Client: What is the target, and where does the binder sit?

Consultant: It is a bacterial protein annotated as dihydroorotate dehydrogenase, possibly just one domain. The site spans helical surfaces and nearby strands and loops. All structures and binding effects here are computed estimates that experiments would have to confirm.

Client: The target sequence is: MSILLVGGDKLDNIKEKLTEKGFKNIEHVSGRKKSDKKIKIPEKTDLVLVFVDYVGHKLSQTIKEQSRKCDVRIAFSKRSWTCMEKTIQKCIEDIGNDKRSSI

The starting nanobody, numbered sequentially rather than by an antibody scheme, is: QVQLQESGGGLVQAGGSLRLSCAASGNIDSLPIVGWYRQAPGKEREFVAAIYRDGSTYYADSVKGRFTISRDNAKNTVYLQMNSLKPEDTAVYYCASIFLGYWGQGTQVTVSS

Structure prediction before any mutation:
Amino acid sequence: MSILLVGGDKLDNIKEKLTEKGFKNIEHVSGRKKSDKKIKIPEKTDLVLVFVDYVGHKLSQTIKEQSRKCDVRIAFSKRSWTCMEKTIQKCIEDIGNDKRSSI
Amino acid sequence: QVQLQESGGGLVQAGGSLRLSCAASGNIDSLPIVGWYRQAPGKEREFVAAIYRDGSTYYADSVKGRFTISRDNAKNTVYLQMNSLKPEDTAVYYCASIFLGYWGQGTQVTVSS
Repeated sequence: MSILLVGGDKLDNIKEKLTEKGFKNIEHVSGRKKSDKKIKIPEKTDLVLVFVDYVGHKLSQTIKEQSRKCDVRIAFSKRSWTCMEKTIQKCIEDIGNDKRSSI
Repeated sequence: QVQLQESGGGLVQAGGSLRLSCAASGNIDSLPIVGWYRQAPGKEREFVAAIYRDGSTYYADSVKGRFTISRDNAKNTVYLQMNSLKPEDTAVYYCASIFLGYWGQGTQVTVSS
């Protein structure tokens, strides 16, 4: 399972904690470099998590548009494990409310 | 690709117990997060429980303390132990490989008064 983290300069222990949860592929972009303004969501990304305390409105809208075009789930959280864990869990809970699911 | 098959549903009296099973085919290591959802007649599907690869578990408030999700890696199976069942728990229960979009076909649980 693959996650793209957007925002912040350092991940500290976040990458280790996501690995323990079972995220095998963890990509990170700070959004502060010129190349980061042309962010492309990696192929086979399952979740994009944007750190609201580190990402401005313009970049946030760019990532939202890309996530919609790529049909990739996007979520927004403060950059702390407590907030991230709640946000990821909320995404999991909300998957069952997707009317597009086959039954 | 992973296929999911639920089993263990049925009719049970209120206060009773059931254990649902979700057997996975293919590579279980590709399923870091497995969850249970349920849908009652005339209602929207709702989250029940999830288990991560590291063993951490999460529950909907309506089932906390009554339901337990667990994983048996040797059997490639996730379980939902449902205790103290109530008529409100009546629903079709679905197992899902979360974020990968694979769903089981569902198993009916009916709790009578």

Does the CDR3 replacement Phe99His make the association less stable?

Consultant: Yes, far less stable, by prediction. Phe99 rests against the target's Met1, Ile92 and Ile95, while the mutant cannot be placed reliably. Histidine is probably too polar for that greasy patch.

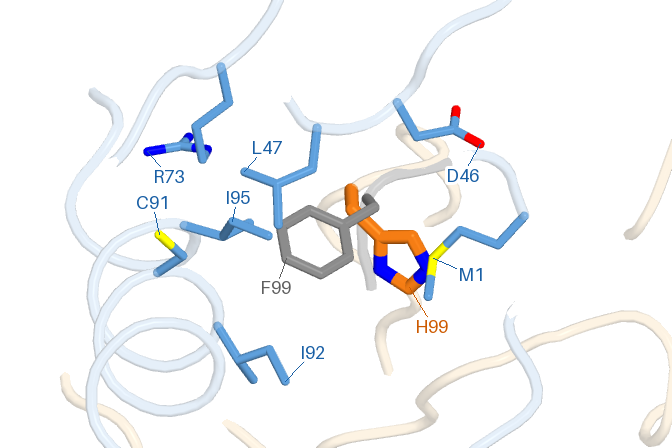
Phe99His overlaid near target Met1, Ile92 and Ile95, with the old side chain gray, the new orange and target residues blue. Only one of the repeated predictions is pictured each time, with dashes for its possible hydrogen bonds; the text goes by what most predictions agree on, which may be fewer bonds.

Client: Would Tyr52Ile, in CDR2, leave it binding any differently?

Consultant: Yes, much more weakly in the model. Tyr52 lies against target Lys21 and Ile92 and hydrogen-bonds to Gln89. The mutant's position is uncertain, but isoleucine lacks the ring and hydroxyl that presumably suit this mixed surface.

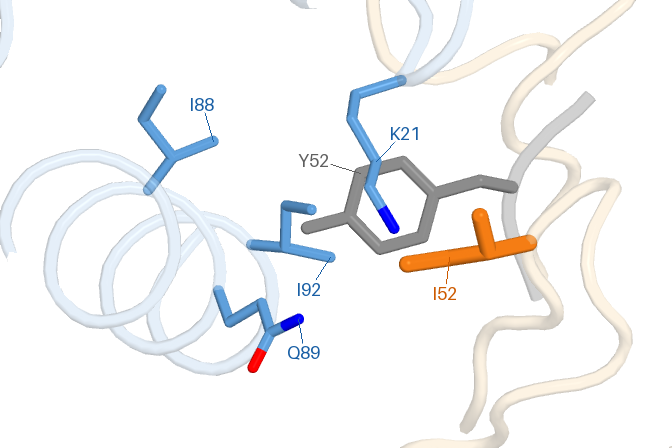
Tyr52Ile beside target Lys21, Gln89 and Ile92.

Client: Does Asp54Arg, also in CDR2, give better affinity?

Consultant: No, much poorer predicted affinity. Asp54 touches target Glu20 and forms a salt bridge with Lys21. No dependable arrangement emerges for arginine, which cannot make that bridge and may repel the lysine.

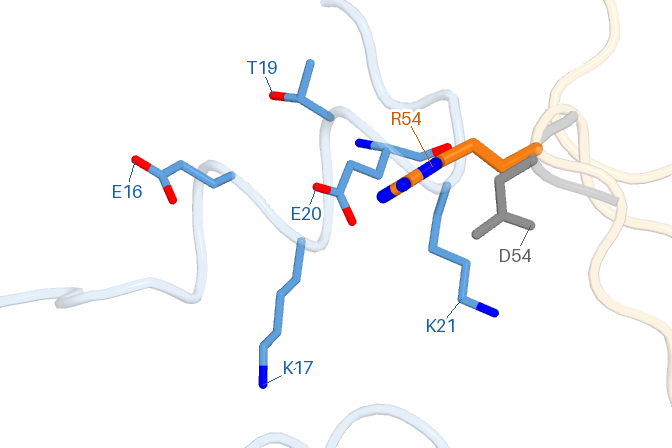
Asp54Arg overlaid near target Glu20 and Lys21.

Client: If Tyr52Glu were the only difference, would binding remain the same?

Consultant: No, it is expected to fall sharply, with the fit unresolved. Glutamate might pair with target Lys21, but covers Ile92 poorly. Like isoleucine, it suggests that the aromatic ring matters.

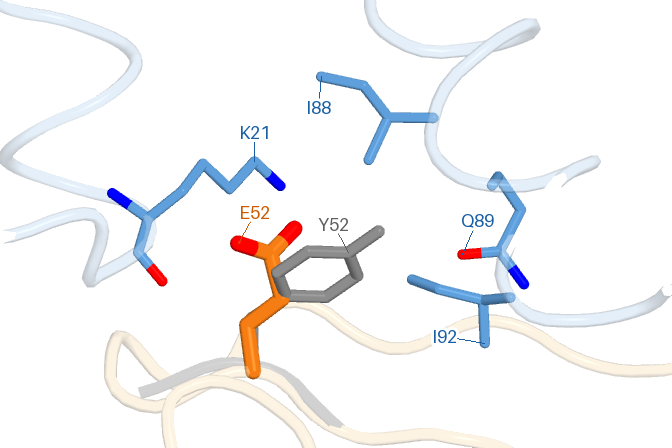
Tyr52Glu overlaid near target Lys21, Gln89 and Ile92.

Client: Do Tyr52Pro and Tyr58Gly together destabilize the association?

Consultant: Yes, severely, in the prediction. CDR2's Tyr58 hydrogen-bonds to target Lys21 and Glu85 and touches Gln89. Removing both rings likely strips away much contact surface, though the mutant has no trustworthy placement and the effects cannot be separated.

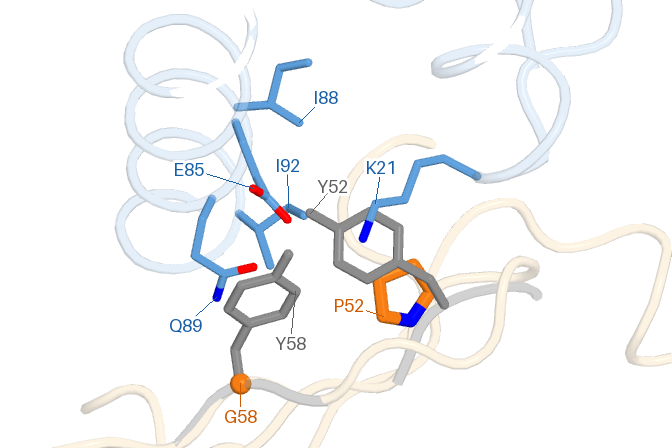
Tyr52Pro and Tyr58Gly overlaid near target Lys21, Glu85, Gln89 and Ile92.

Client: Would Asp29Arg with Tyr58Asp change binding?

Consultant: Yes, modelled binding is far weaker, and the geometry unclear. Asp29, in CDR1, has no consistent target contact at this stage. Aspartate at 58 could put negative charge near target Glu85, but either replacement may be responsible.

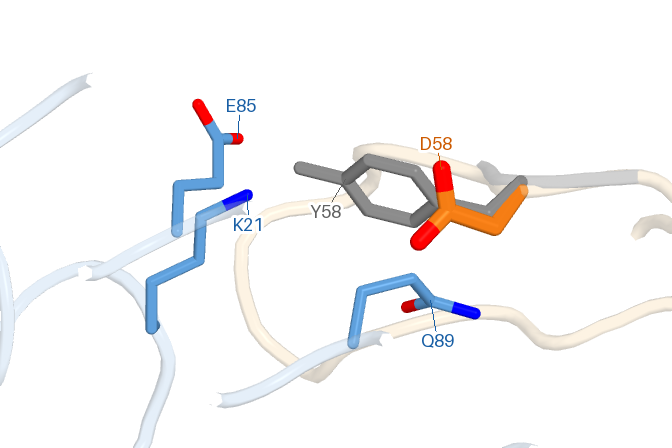
Tyr58Asp overlaid near target Lys21, Glu85 and Gln89.

Client: Does Phe99Ile improve affinity?

Consultant: No, predicted affinity is poorer. The new contacts are uncertain, but greasiness alone seems insufficient: a branched chain may fill the space among target Met1, Ile92 and Ile95 less well than a flat ring.

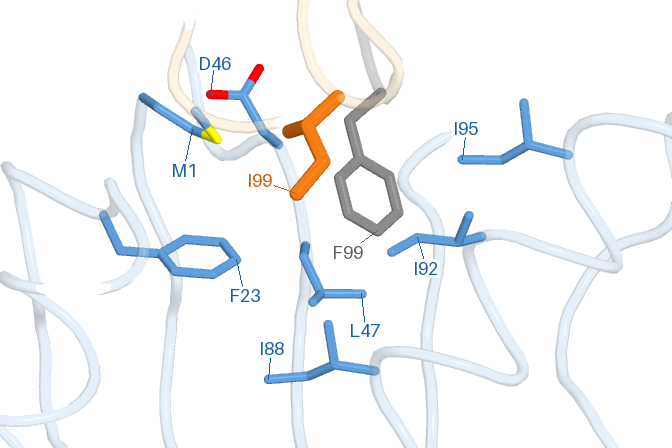
Phe99Ile among target Met1, Ile92 and Ile95.

Client: With Asp54Gln and Phe99Trp, would binding stay the same?

Consultant: No, it is computed to decrease, without a settled arrangement. Glutamine gives up the charge that pairs with target Lys21, and tryptophan may crowd the hydrophobic patch. Neither can be singled out.

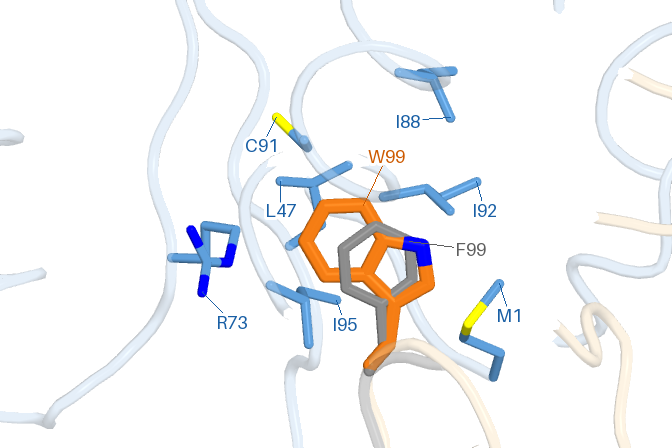
Phe99Trp overlaid near target Met1, Ile92 and Ile95.

Client: Do Ile98Val and Leu100Tyr, both in CDR3, make the association less stable?

Consultant: No, it is predicted to become far more stable, so this becomes the working design. Val98 keeps isoleucine's contacts with target Ile92 and Ile95. Leu100 has no lasting contact, whereas Tyr100 meets Met1 and Asp46 and hydrogen-bonds to Met1's backbone.

Elsewhere, binder Ile33, Tyr37 and Phe47 gain contact with target Phe23, Ile95 and Ile92 respectively, while Tyr52 loses its hydrogen bond to Gln89 and Tyr58 leaves Glu85. Broader hydrophobic contact may explain the gain, but the credit belongs to the pair.

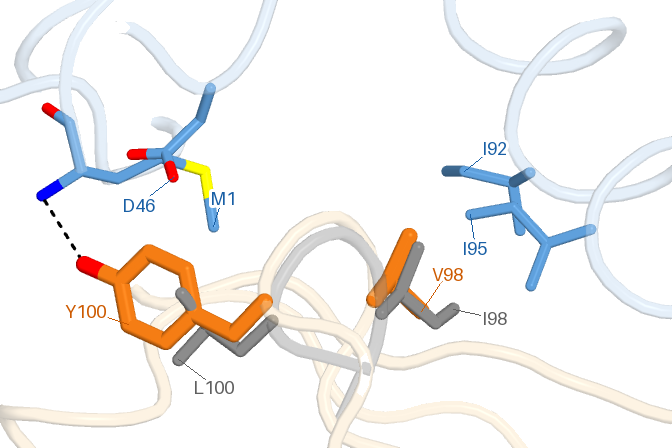
Ile98Val and Leu100Tyr beside target Met1, Asp46, Ile92 and Ile95.

Client: Would Pro32Trp, in CDR1, bind any differently from this working design?

Consultant: Yes, far more weakly, by prediction. Pro32 sits against target Met1 and Gly22. The mutant's placement is doubtful; probably there is too little room for tryptophan so near the target's backbone.

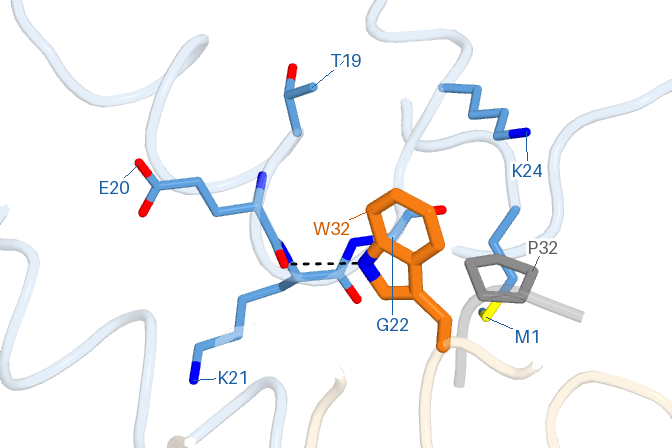
Pro32Trp near target Met1 and Gly22.

Client: Does Phe99Ser give better affinity?

Consultant: No, computed affinity is much poorer. Phe99 now touches target Phe23, Arg73 and Cys91 as well as Met1, Ile92 and Ile95. Small, polar serine yields no reliable fit and would presumably leave this pocket unfilled.

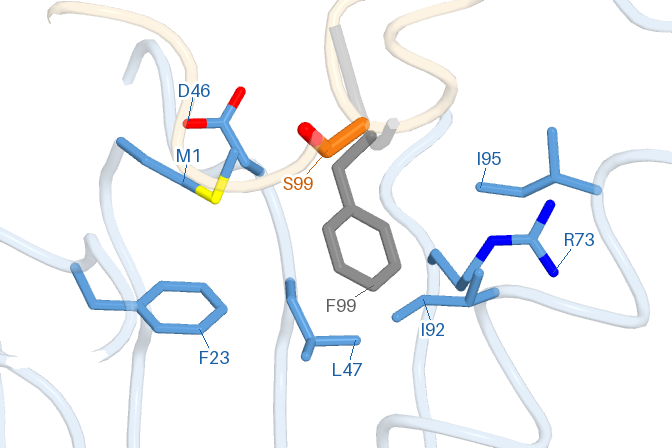
Phe99Ser overlaid near target Met1, Phe23, Ile92 and Ile95.

Client: If only Phe99Tyr differed, would binding remain the same?

Consultant: No, it is expected to drop steeply. The new contacts cannot be established, but the only addition is a hydroxyl, suggesting that the pocket lacks room or a partner for it.

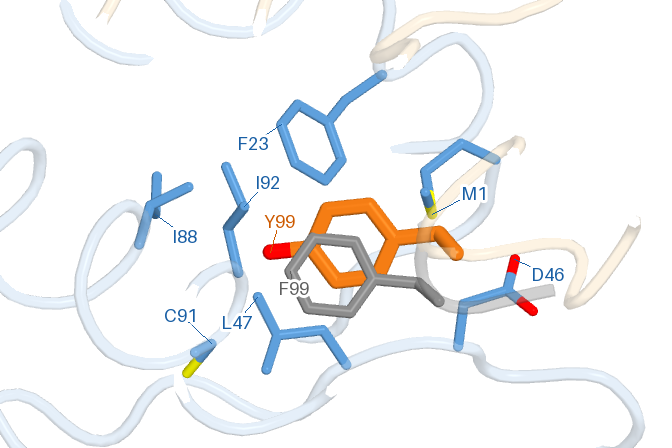
Phe99Tyr among target Met1, Phe23, Cys91 and Ile92.

Client: Does Arg53Leu, in CDR2, make the association less stable?

Consultant: Yes, much less stable in the model, with no clear placement. Arg53 touches target Gly22 and lies near the like-charged Lys24. Removing that repulsion might seem helpful, so the contacts don't explain the result.

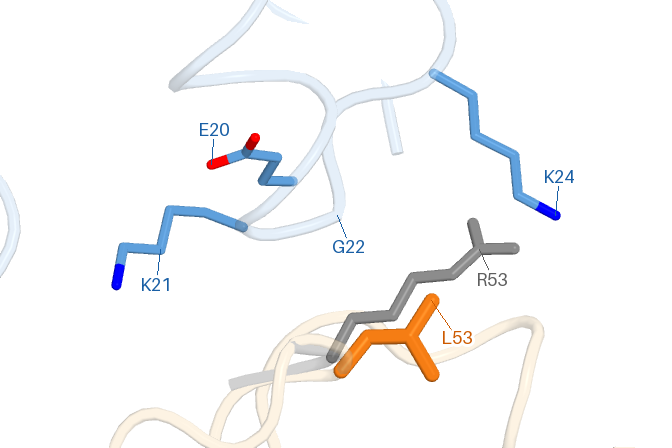
Arg53Leu overlaid near target Gly22 and Lys24.

Client: Would Pro32Ala alter binding?

Consultant: Yes, the mutant is predicted to bind more strongly, and it becomes the working design. Alanine keeps the contact with target Gly22 but loses Met1, so added contact is no explanation. A small residue without proline's backbone constraint may let the loop settle better.

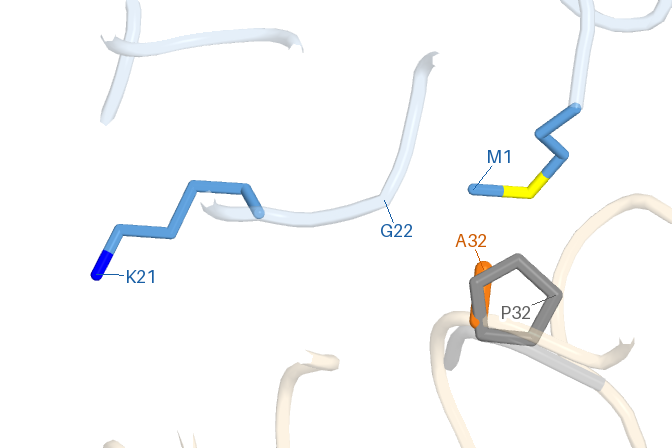
Pro32Ala beside target Met1 and Gly22.

Client: Does Ile33Val, next door, give better affinity than the working design?

Consultant: No, far poorer predicted affinity. Ile33 reaches target Met1 and Phe23; valine touches Ile92 instead. Binder Tyr37 loses Ile95, Tyr58 trades its hydrogen bond with Glu93 for Glu85, and Tyr52 regains Gln89. This partly restores the starting contacts, suggesting that isoleucine's extra carbon helps hold the newer arrangement.

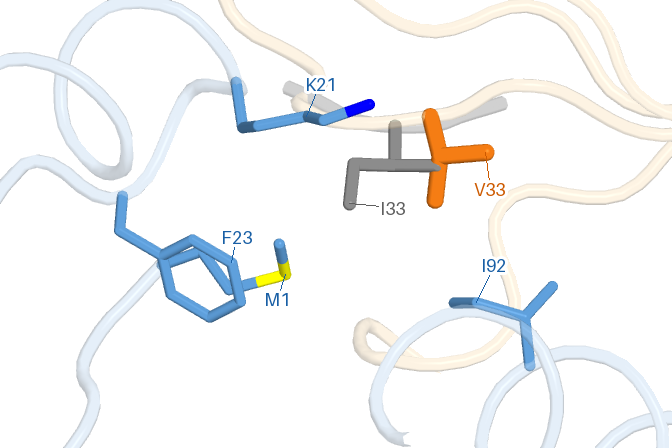
Ile33Val among target Met1, Phe23 and Ile92.

Client: With Ala32Arg and Val98Leu, would binding be unchanged?

Consultant: No, modelled binding falls greatly, and the fit is indeterminate. Arginine may be too bulky by target Gly22, as tryptophan seems to be, or leucine may sit badly against Ile92 and Ile95. Both could contribute.

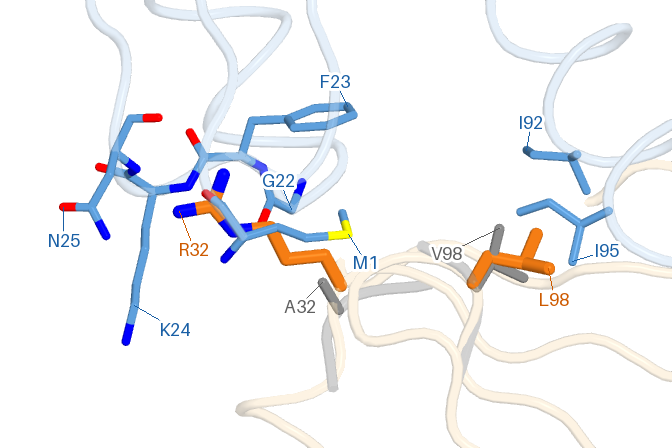
Ala32Arg and Val98Leu overlaid near target Gly22, Ile92 and Ile95.

Client: Does Tyr58Phe destabilize the association?

Consultant: No, predicted stability is about the same, and the working design keeps tyrosine. Phenylalanine still touches target Gln89, and exchanges the contact and hydrogen bond with Glu93 for contact with Ile92. The hydroxyl appears dispensable.

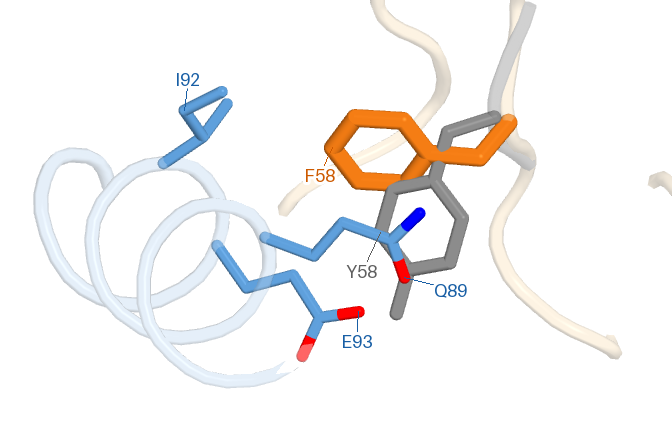
Tyr58Phe beside target Gln89, Ile92 and Glu93.

Client: Would Tyr100Arg make any difference to binding?

Consultant: Yes, computed binding is stronger, and the replacement is kept. Arginine still touches target Met1 and Asp46, trading the hydrogen bond to Met1's backbone for a salt bridge with Asp46. Binder Trp103 also gains contact and a hydrogen bond with target Ser101's backbone. The complementary charge plausibly drives the gain.

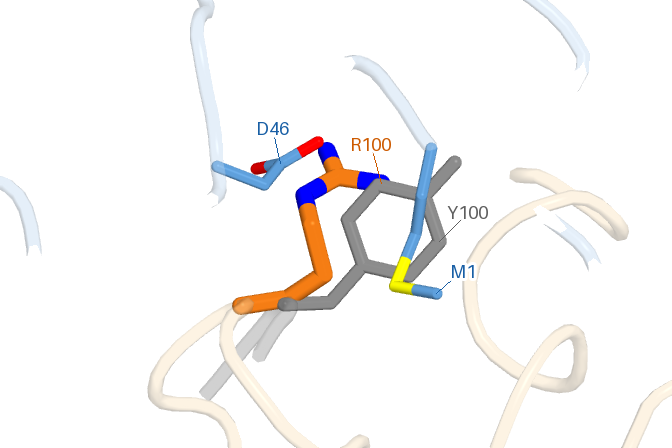
Tyr100Arg beside target Met1 and Asp46.

Client: Which design is best overall?

Consultant: The one carrying Pro32Ala, Ile98Val and Leu100Arg, which has a confidently modelled interface and is predicted to bind far better than the start. Its sequence is: QVQLQESGGGLVQAGGSLRLSCAASGNIDSLAIVGWYRQAPGKEREFVAAIYRDGSTYYADSVKGRFTISRDNAKNTVYLQMNSLKPEDTAVYYCASVFRGYWGQGTQVTVSS

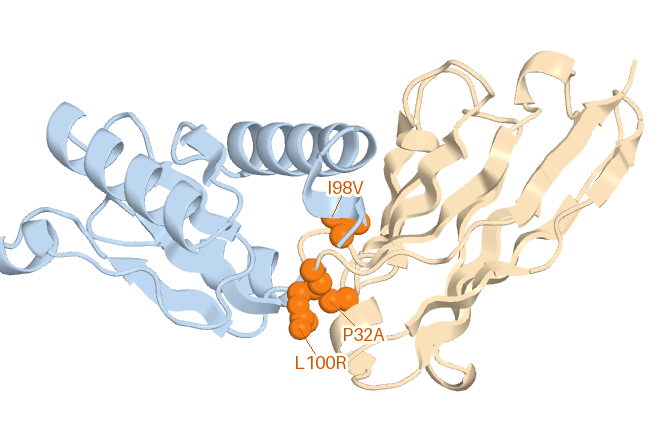
The final complex, with the target pale blue, the binder pale orange and side chains that differ from the start as orange spheres.

Client: So what does this target want from a binder?

Consultant: The predictions favor close-fitting hydrophobic cover over target Met1, Phe23, Ile92 and Ile95. Binder Phe99 is central, with Ile33 and Val98 alongside and framework Tyr37 and Phe47 extending the contact. Around that core, they favor tyrosine at 52, tyrosine or phenylalanine at 58, small alanine at 32, and arginine kept at 53. Charges should complement the target's: Asp54 facing Lys21, and Arg100 facing Asp46.

They argue against bulk at 32, shortening Ile33, removing the ring at 52, reversing the charge at 54, and polar or differently shaped side chains at 99, where even an added hydroxyl is costly.